The target is a bacterial DUF433 domain-containing protein.

Target sequence: MEEMKTNRDDYGPAVATQYAYIAQADGVRGGHAIIAGTRIGVHDVIGLLQNGETVDSVVTQSFPNLTRAQVYECLAYYEDHRGEIDVLVARQMSRETV

Starting minibinder sequence: MEEEEIKKLLFKIMSGEEFDAKEAIEFIPRVIDALKAGDKSKIMRFIVNVLRSLLSDDKEFYEFLKENSNGKLDELEEALDRFQ

In silico complex, binder last:
Amino acid sequence: MEEMKTNRDDYGPAVATQYAYIAQADGVRGGHAIIAGTRIGVHDVIGLLQNGETVDSVVTQSFPNLTRAQVYECLAYYEDHRGEIDVLVARQMSRETV
Amino acid sequence: MEEEEIKKLLFKIMSGEEFDAKEAIEFIPRVIDALKAGDKSKIMRFIVNVLRSLLSDDKEFYEFLKENSNGKLDELEEALDRFQ
Repeated sequence: MEEMKTNRDDYGPAVATQYAYIAQADGVRGGHAIIAGTRIGVHDVIGLLQNGETVDSVVTQSFPNLTRAQVYECLAYYEDHRGEIDVLVARQMSRETV
Repeated sequence: MEEEEIKKLLFKIMSGEEFDAKEAIEFIPRVIDALKAGDKSKIMRFIVNVLRSLLSDDKEFYEFLKENSNGKLDELEEALDRFQ
């Protein structure tokens, strides 16, 4: 078990982190933190919230397949990884204004 | 609105929902056409920013589109590069 193959049903891998829904996978979003099983980066969610969306609008309009728990875990991740996520948000939202 | 529909499809793809080659082939020209029409809406700017990010940092997404774009991925990338 040497990949993120476990999804939530496997008992062997290091998925037993403090983040039940957050994963990293080679070839997906540069290996940055994503919501497991998707291509939605934590920074995508944080960027939406910082651009005026609410948790409600994220799970009803933007990403209706996500749960509130997944979105709140993105916020928890962000609190511990602000520098990482702030850089990714800034690159995504402002790099092409030049 | 067209940009709202483009956004919904993009977010469907990001959510890990199944998308097939026909959807990818139709998605790309819709984005190109909106960009060439000069659509500078806030929604379109958001779409461009997210799509540029995906194409640069998601190798599996990039390779899927390249194989299923009927040759239009280069045109999409050029249109994205010109967007201001």

Nothing here is measured experimentally; all structures and binding effects are computational predictions.

Would a binder with tryptophan in place of Met14 and tyrosine in place of Leu54 be a stronger or a weaker candidate? Much weaker, the prediction suggests. Trp14 keeps the backbone hydrogen bond to the target's Arg39 but loses contact with its Ile40. Tyr54 adds hydrogen bonds to the target's Arg29 and Arg39, while binder Asp58 loses its bond to Arg29's backbone. The rings may be too bulky here.

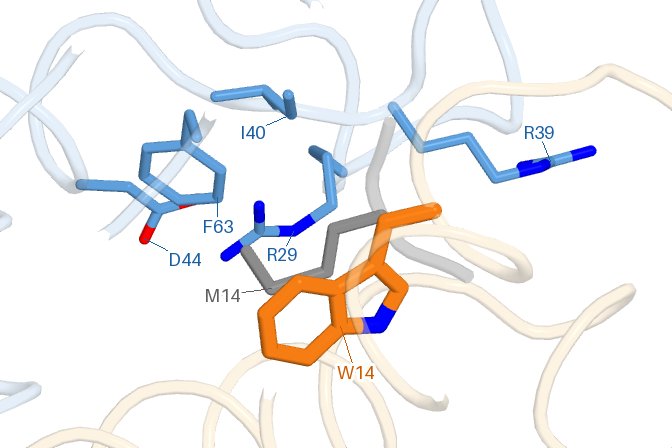
Tryptophan in place of Met14 near target Arg39, Ile40 and Phe63, with the old side chain gray, the new orange and target residues blue. Here and below, any dashes link polar atoms that lie close in one sampled model; some don't hold up in repeat predictions, and the text doesn't count them.

Do lysine in place of Met14 and methionine in place of Glu60 make a better binder? No, a worse one is predicted. Lys14 forms a salt bridge with the target's Asp44 but brings positive charge near its Arg29. Met60 trades a salt bridge with target Arg39 for other contacts, and the binder shifts. Either substitution could be responsible.

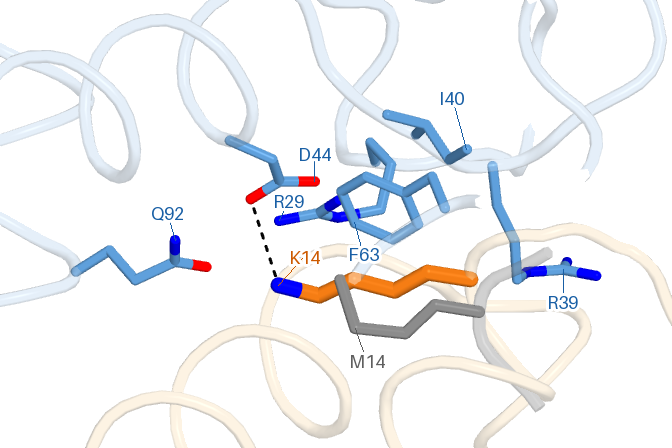
Lysine in place of Met14, with target Arg29, Asp44 and Phe63.

Which way does affinity move with lysine in place of both Met14 and Arg52? Sharply downward, by prediction. No reliable binding arrangement emerges, so new contacts cannot be read. Met14 lies against the target's Ile40 and Phe63 in the parent, a hydrophobic setting that probably suits a charge poorly.

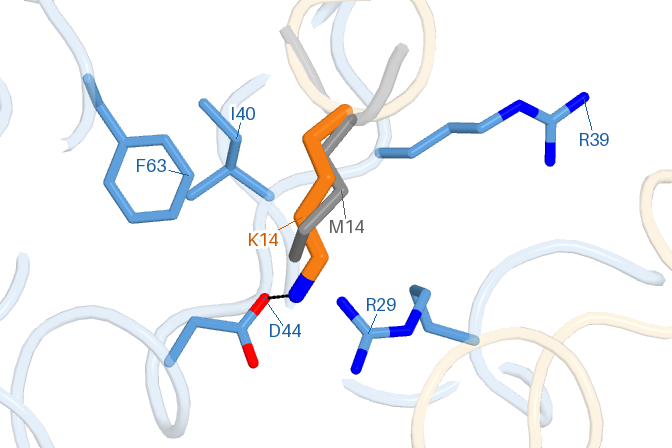
Lysine in place of Met14, with target Arg39, Ile40 and Phe63.

Would dropping the design with proline in place of Phe11 and serine in place of Lys59 mean missing a better binder? No, predicted binding declines. Phe11, in the first helix, rests on the target's Ser62 and Phe63; proline reaches only its Pro64 and may distort the helix. Ser59 loses a backbone hydrogen bond to target Gly27, and the binder moves.

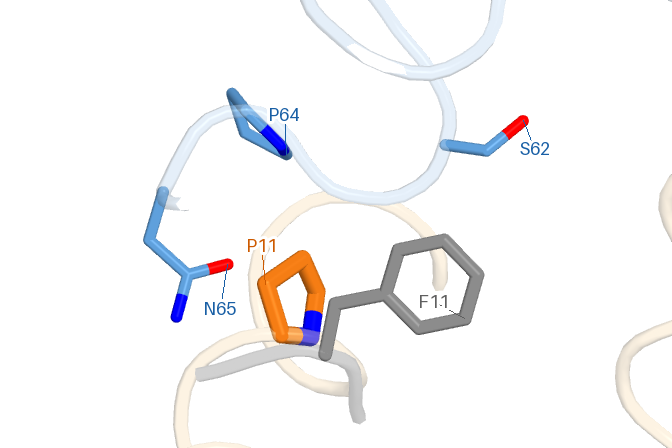
Proline in place of Phe11 near target Ser62 and Pro64, with the old binder overlaid on the new pose.

Would valine in place of Ile47 give a stronger or a weaker candidate? Stronger, the prediction suggests, and this design becomes the parent. Neither side chain, in the binder's third helix, steadily touches the target. Binder Phe11 gains contact with target Leu48, while binder Ser15 loses a hydrogen bond to target Asn65. The benefit is probably indirect, through the packing of the helices.

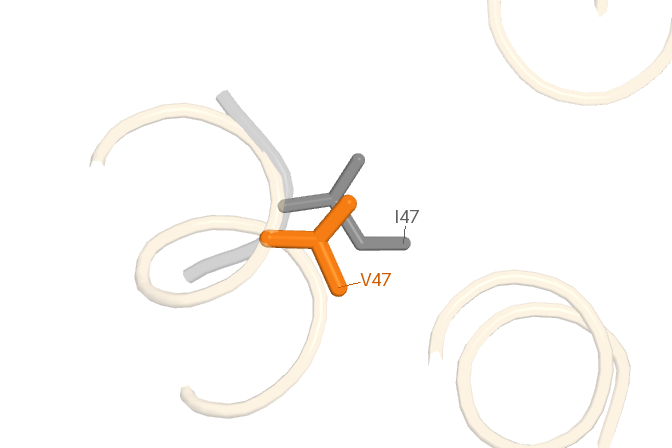
Valine in place of Ile47, with no target residue close enough to draw.

Does tyrosine in place of Ser53 make a better binder? No, a far worse one is predicted. The serine, in the third helix, hydrogen-bonds to the target's Arg29 and Gln92. Tyrosine lies against target Arg91 and Gln92 but makes neither bond, suggesting that this site needs a compact polar group.

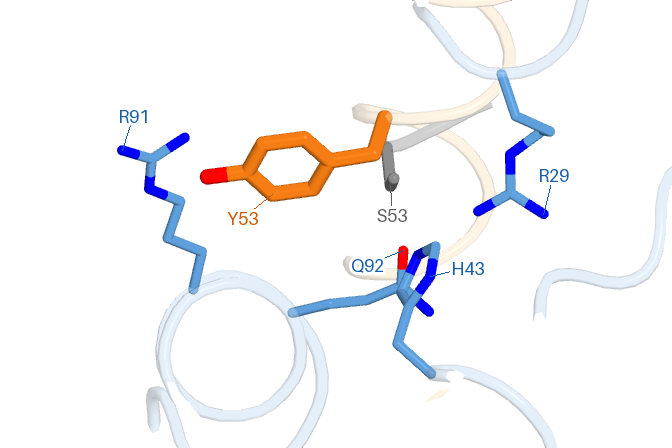
Tyrosine in place of Ser53, with target Arg29, Arg91 and Gln92.

Which way does isoleucine in place of Val50 shift affinity? Downward, by prediction. Both side chains only graze the target's Asp44 and Gln92, but binder Ser53 loses its hold on Gln92, and binder Asn49 swaps target Met93 for Glu96. The extra bulk may displace these neighbors.

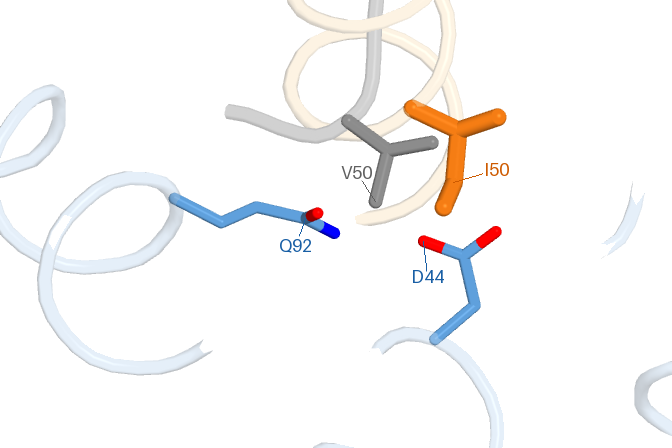
Isoleucine in place of Val50, with target Asp44 and Gln92.

Would leaving out threonine in place of Asn49 mean missing a better binder? No, modelled binding declines. Threonine keeps the contacts with the target's Gln92 and Met93 and adds a hydrogen bond to its Glu96. However, binder Ser53 lets go of Gln92 and binder Phe11 of target Leu48, losses that appear to outweigh the new bond.

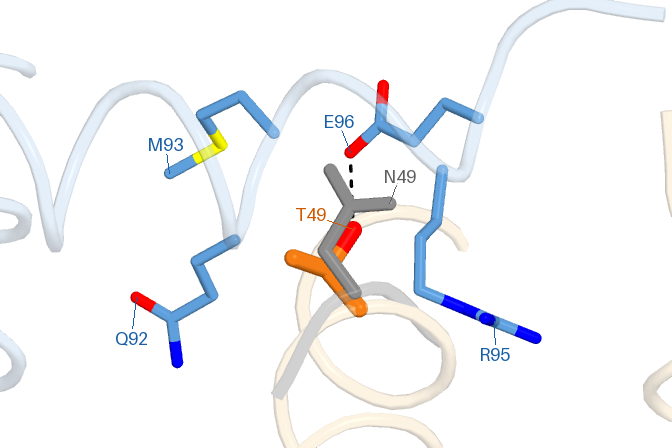
Threonine in place of Asn49, with target Gln92, Met93 and Glu96.

Is the design with lysine in place of Leu54 a stronger or a weaker candidate? It is predicted to be much weaker. Lysine still lies against the target's Arg29 and adds a hydrogen bond to its Arg39 backbone, but likely repels both arginines. Binder Asp58 also loses its grip on Arg29.

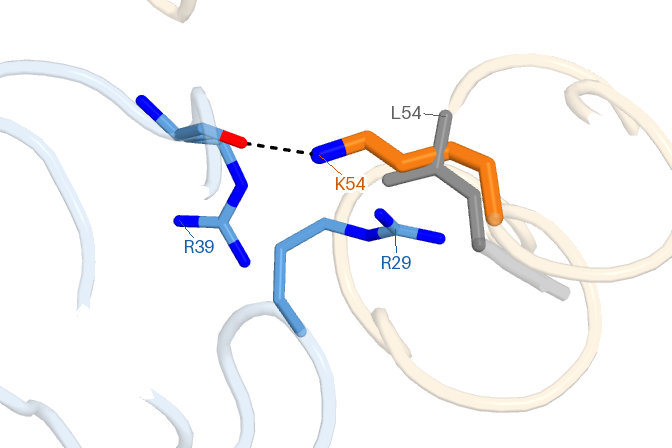
Lysine in place of Leu54, with target Arg29 and Arg39.

Do serine in place of Phe19 and leucine in place of Phe46 improve the binder? No, it is expected to bind far worse. Phe19, in a loop, rests on the target's Arg39, and Phe46, in the third helix, on its Leu48 and Met93. Neither smaller replacement keeps steady contact, and the binder shifts. Lost aromatic packing is a plausible cause, though the two effects cannot be separated.

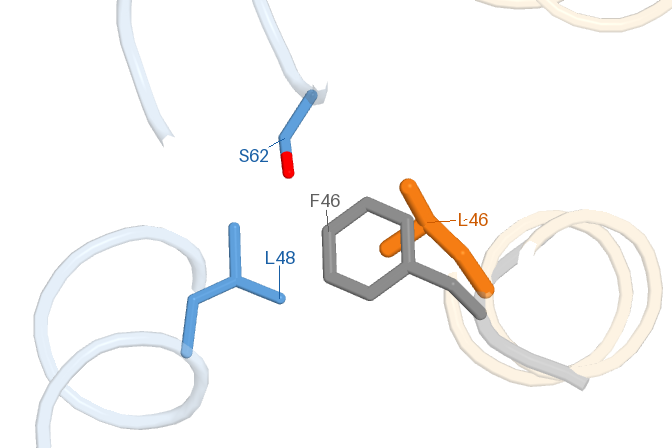
Leucine in place of Phe46 near target Leu48 and Ser62, with the old binder overlaid on the new pose.

Where does affinity go with tyrosine in place of Arg52 and histidine in place of Asp81? Steeply down, by prediction. Tyr52 removes a like-charge pairing with the target's Arg95 but gives up a hydrogen bond to that residue's backbone. Position 81 has no steady target contact either way. The binder shifts, losing contacts with target Leu48, Glu53 and Met93, for reasons that remain unclear.

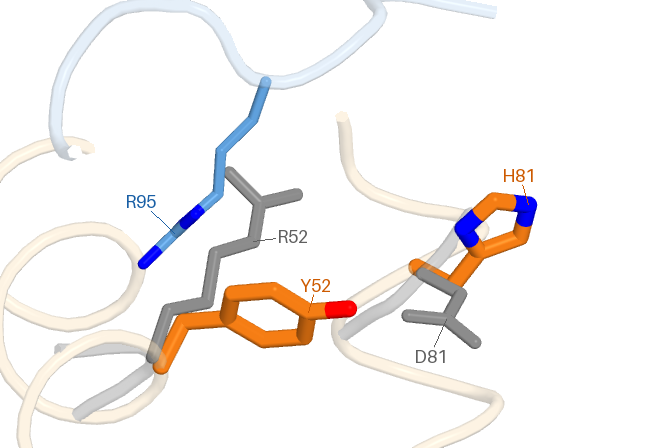
Tyrosine in place of Arg52 and histidine in place of Asp81, with target Arg95 and the old binder overlaid on the new pose.

Would skipping asparagine in place of Phe11 with arginine in place of Leu54 mean missing a better binder? No, predicted binding falls steeply, and no dependable complex emerges. Asparagine probably cannot replace the ring's packing against the target's Leu48, Ser62 and Phe63, and arginine would put positive charge beside its Arg29.

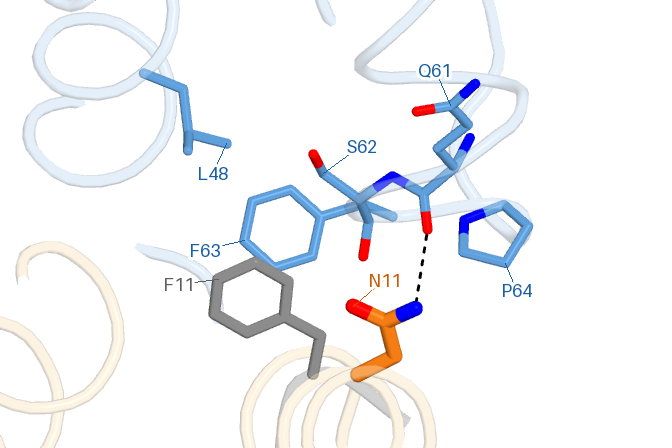
Asparagine in place of Phe11, with target Leu48, Ser62 and Phe63.

Would aspartate in place of Ser53 and glutamate in place of Lys59 give a stronger or a weaker candidate? Stronger, the prediction suggests, and both substitutions pass into the new parent. Asp53 keeps the hydrogen bond to the target's Gln92, adds one to its His43 and forms a salt bridge with its Arg29, apparently outweighing the like charge of target Asp44. Position 59 only brushes target Gly27 either way. The contacts point to Asp53, but neither substitution is tried alone.

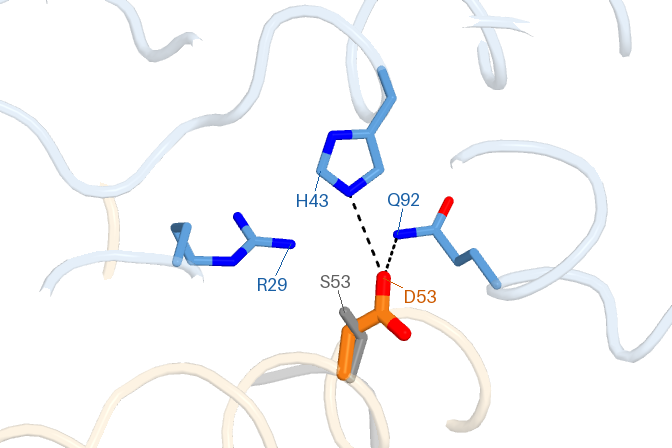
Aspartate in place of Ser53, with target Arg29, His43 and Gln92.

Do phenylalanine in place of Glu17 and glutamate in place of Asn49 make a better binder? No, a far worse one is predicted. Glu17, in a loop, rests on the target's Gly37, which the ring merely skims. Glu49 keeps contact with target Gln92 and gains a salt bridge with Arg95, although binder Arg52 now sits near that positive charge. These contacts do not explain so large a drop.

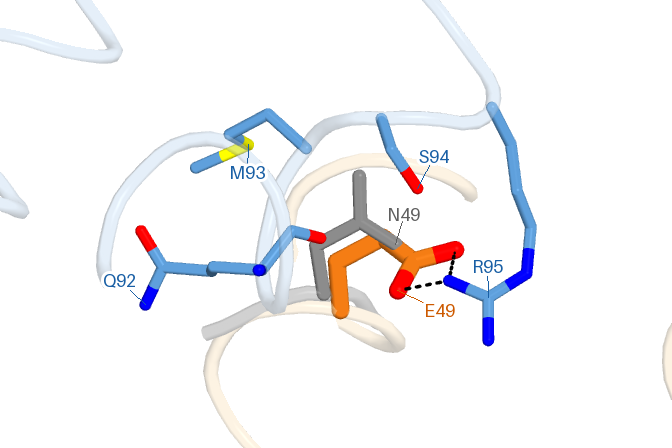
Glutamate in place of Asn49, with target Gln92 and Arg95.

How does affinity shift with tyrosine in place of Phe11 and leucine in place of Gly16? Far downward, by prediction. Tyr11 keeps the target's Ser62 and Phe63 but loses its Leu48, perhaps because the hydroxyl fits poorly there. Position 16 hardly touches target Gly37 in either design, though replacing glycine could strain the binder's loop.

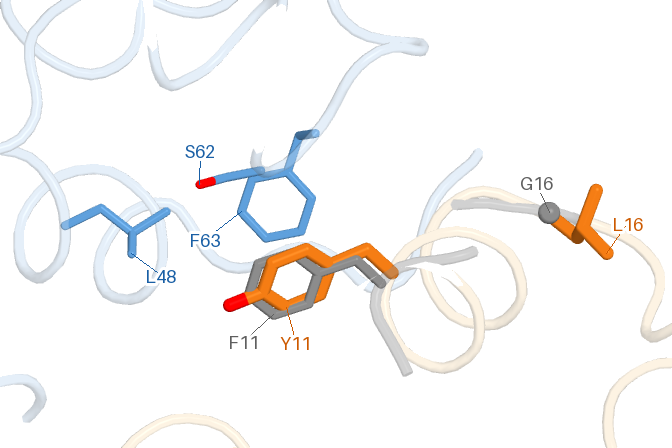
Tyrosine in place of Phe11 and leucine in place of Gly16, with target Leu48, Ser62 and Phe63.

Would discarding methionine in place of Val50 mean missing a better binder? No, computed binding declines sharply. The longer, nonpolar side chain presses against the target's charged Asp44, while binder Lys7 and Lys42 lose hydrogen bonds to target Ser62 and Asn51, respectively. As with isoleucine, the site seems to lack room.

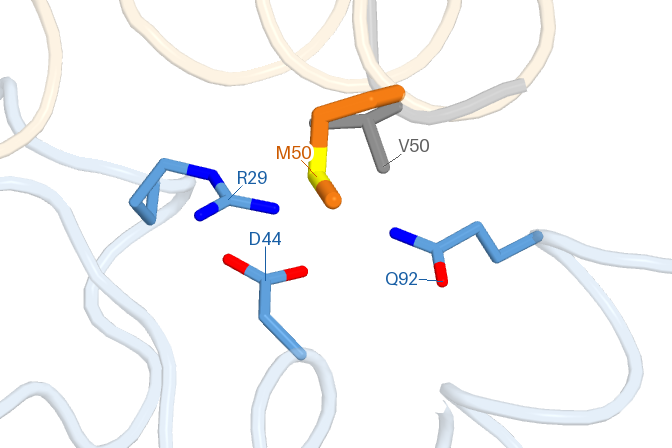
Methionine in place of Val50 near target Asp44 and Gln92, with the old binder overlaid on the new pose.

Would glutamate in place of Lys42 and methionine in place of Leu54 give a stronger or a weaker candidate? Weaker, the prediction suggests. Met54 rests on the target's Arg29 as leucine does, but Glu42 loses both the packing against target Asn51 and the hydrogen bond to its backbone. That loss is the likelier cause, though methionine may contribute.

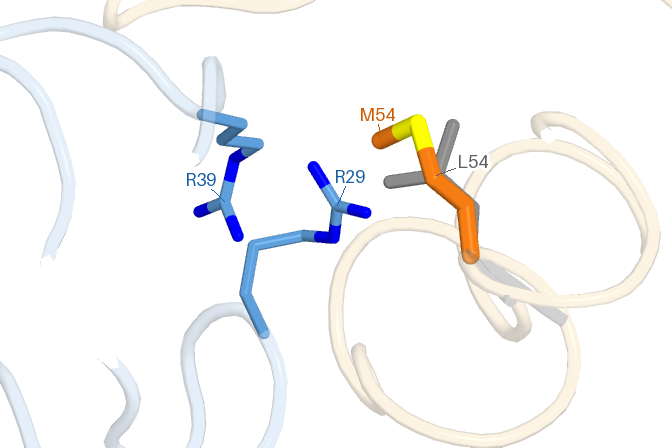
Methionine in place of Leu54, with target Arg29 and Arg39.

The best design carries Val47, Asp53 and Glu59, and is predicted to bind far better than the starting binder.

Its sequence is: MEEEEIKKLLFKIMSGEEFDAKEAIEFIPRVIDALKAGDKSKIMRFVVNVLRDLLSDDEEFYEFLKENSNGKLDELEEALDRFQ

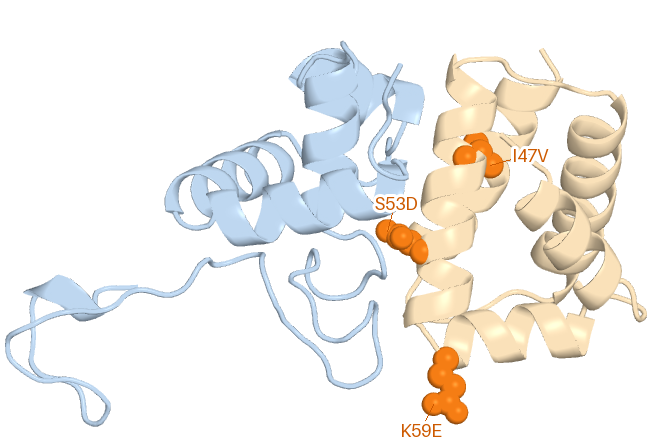
The final complex, with the target pale blue, the binder pale orange and the substituted side chains as orange spheres.

The predictions favor a binder that meets the target's Arg29 and Arg39 with acidic side chains, at binder positions 53, 57, 58 and 60, and with nonpolar packing from Leu54 and Phe19. They also favor binder Phe11, Met14 and Phe46 over the hydrophobic surface around target Ile40, Leu48 and Phe63, although these are only replaced alongside other substitutions. Within the binder, valine is preferred at 47 and 50 and asparagine at 49, while Lys7 and Lys42 supply hydrogen bonds.

The predictions disfavor positive charge at binder position 54, a bulky ring at 53 and anything tried that is larger than valine at 50. They also warn against adding a hydrogen bond or salt bridge at the expense of contacts already in place.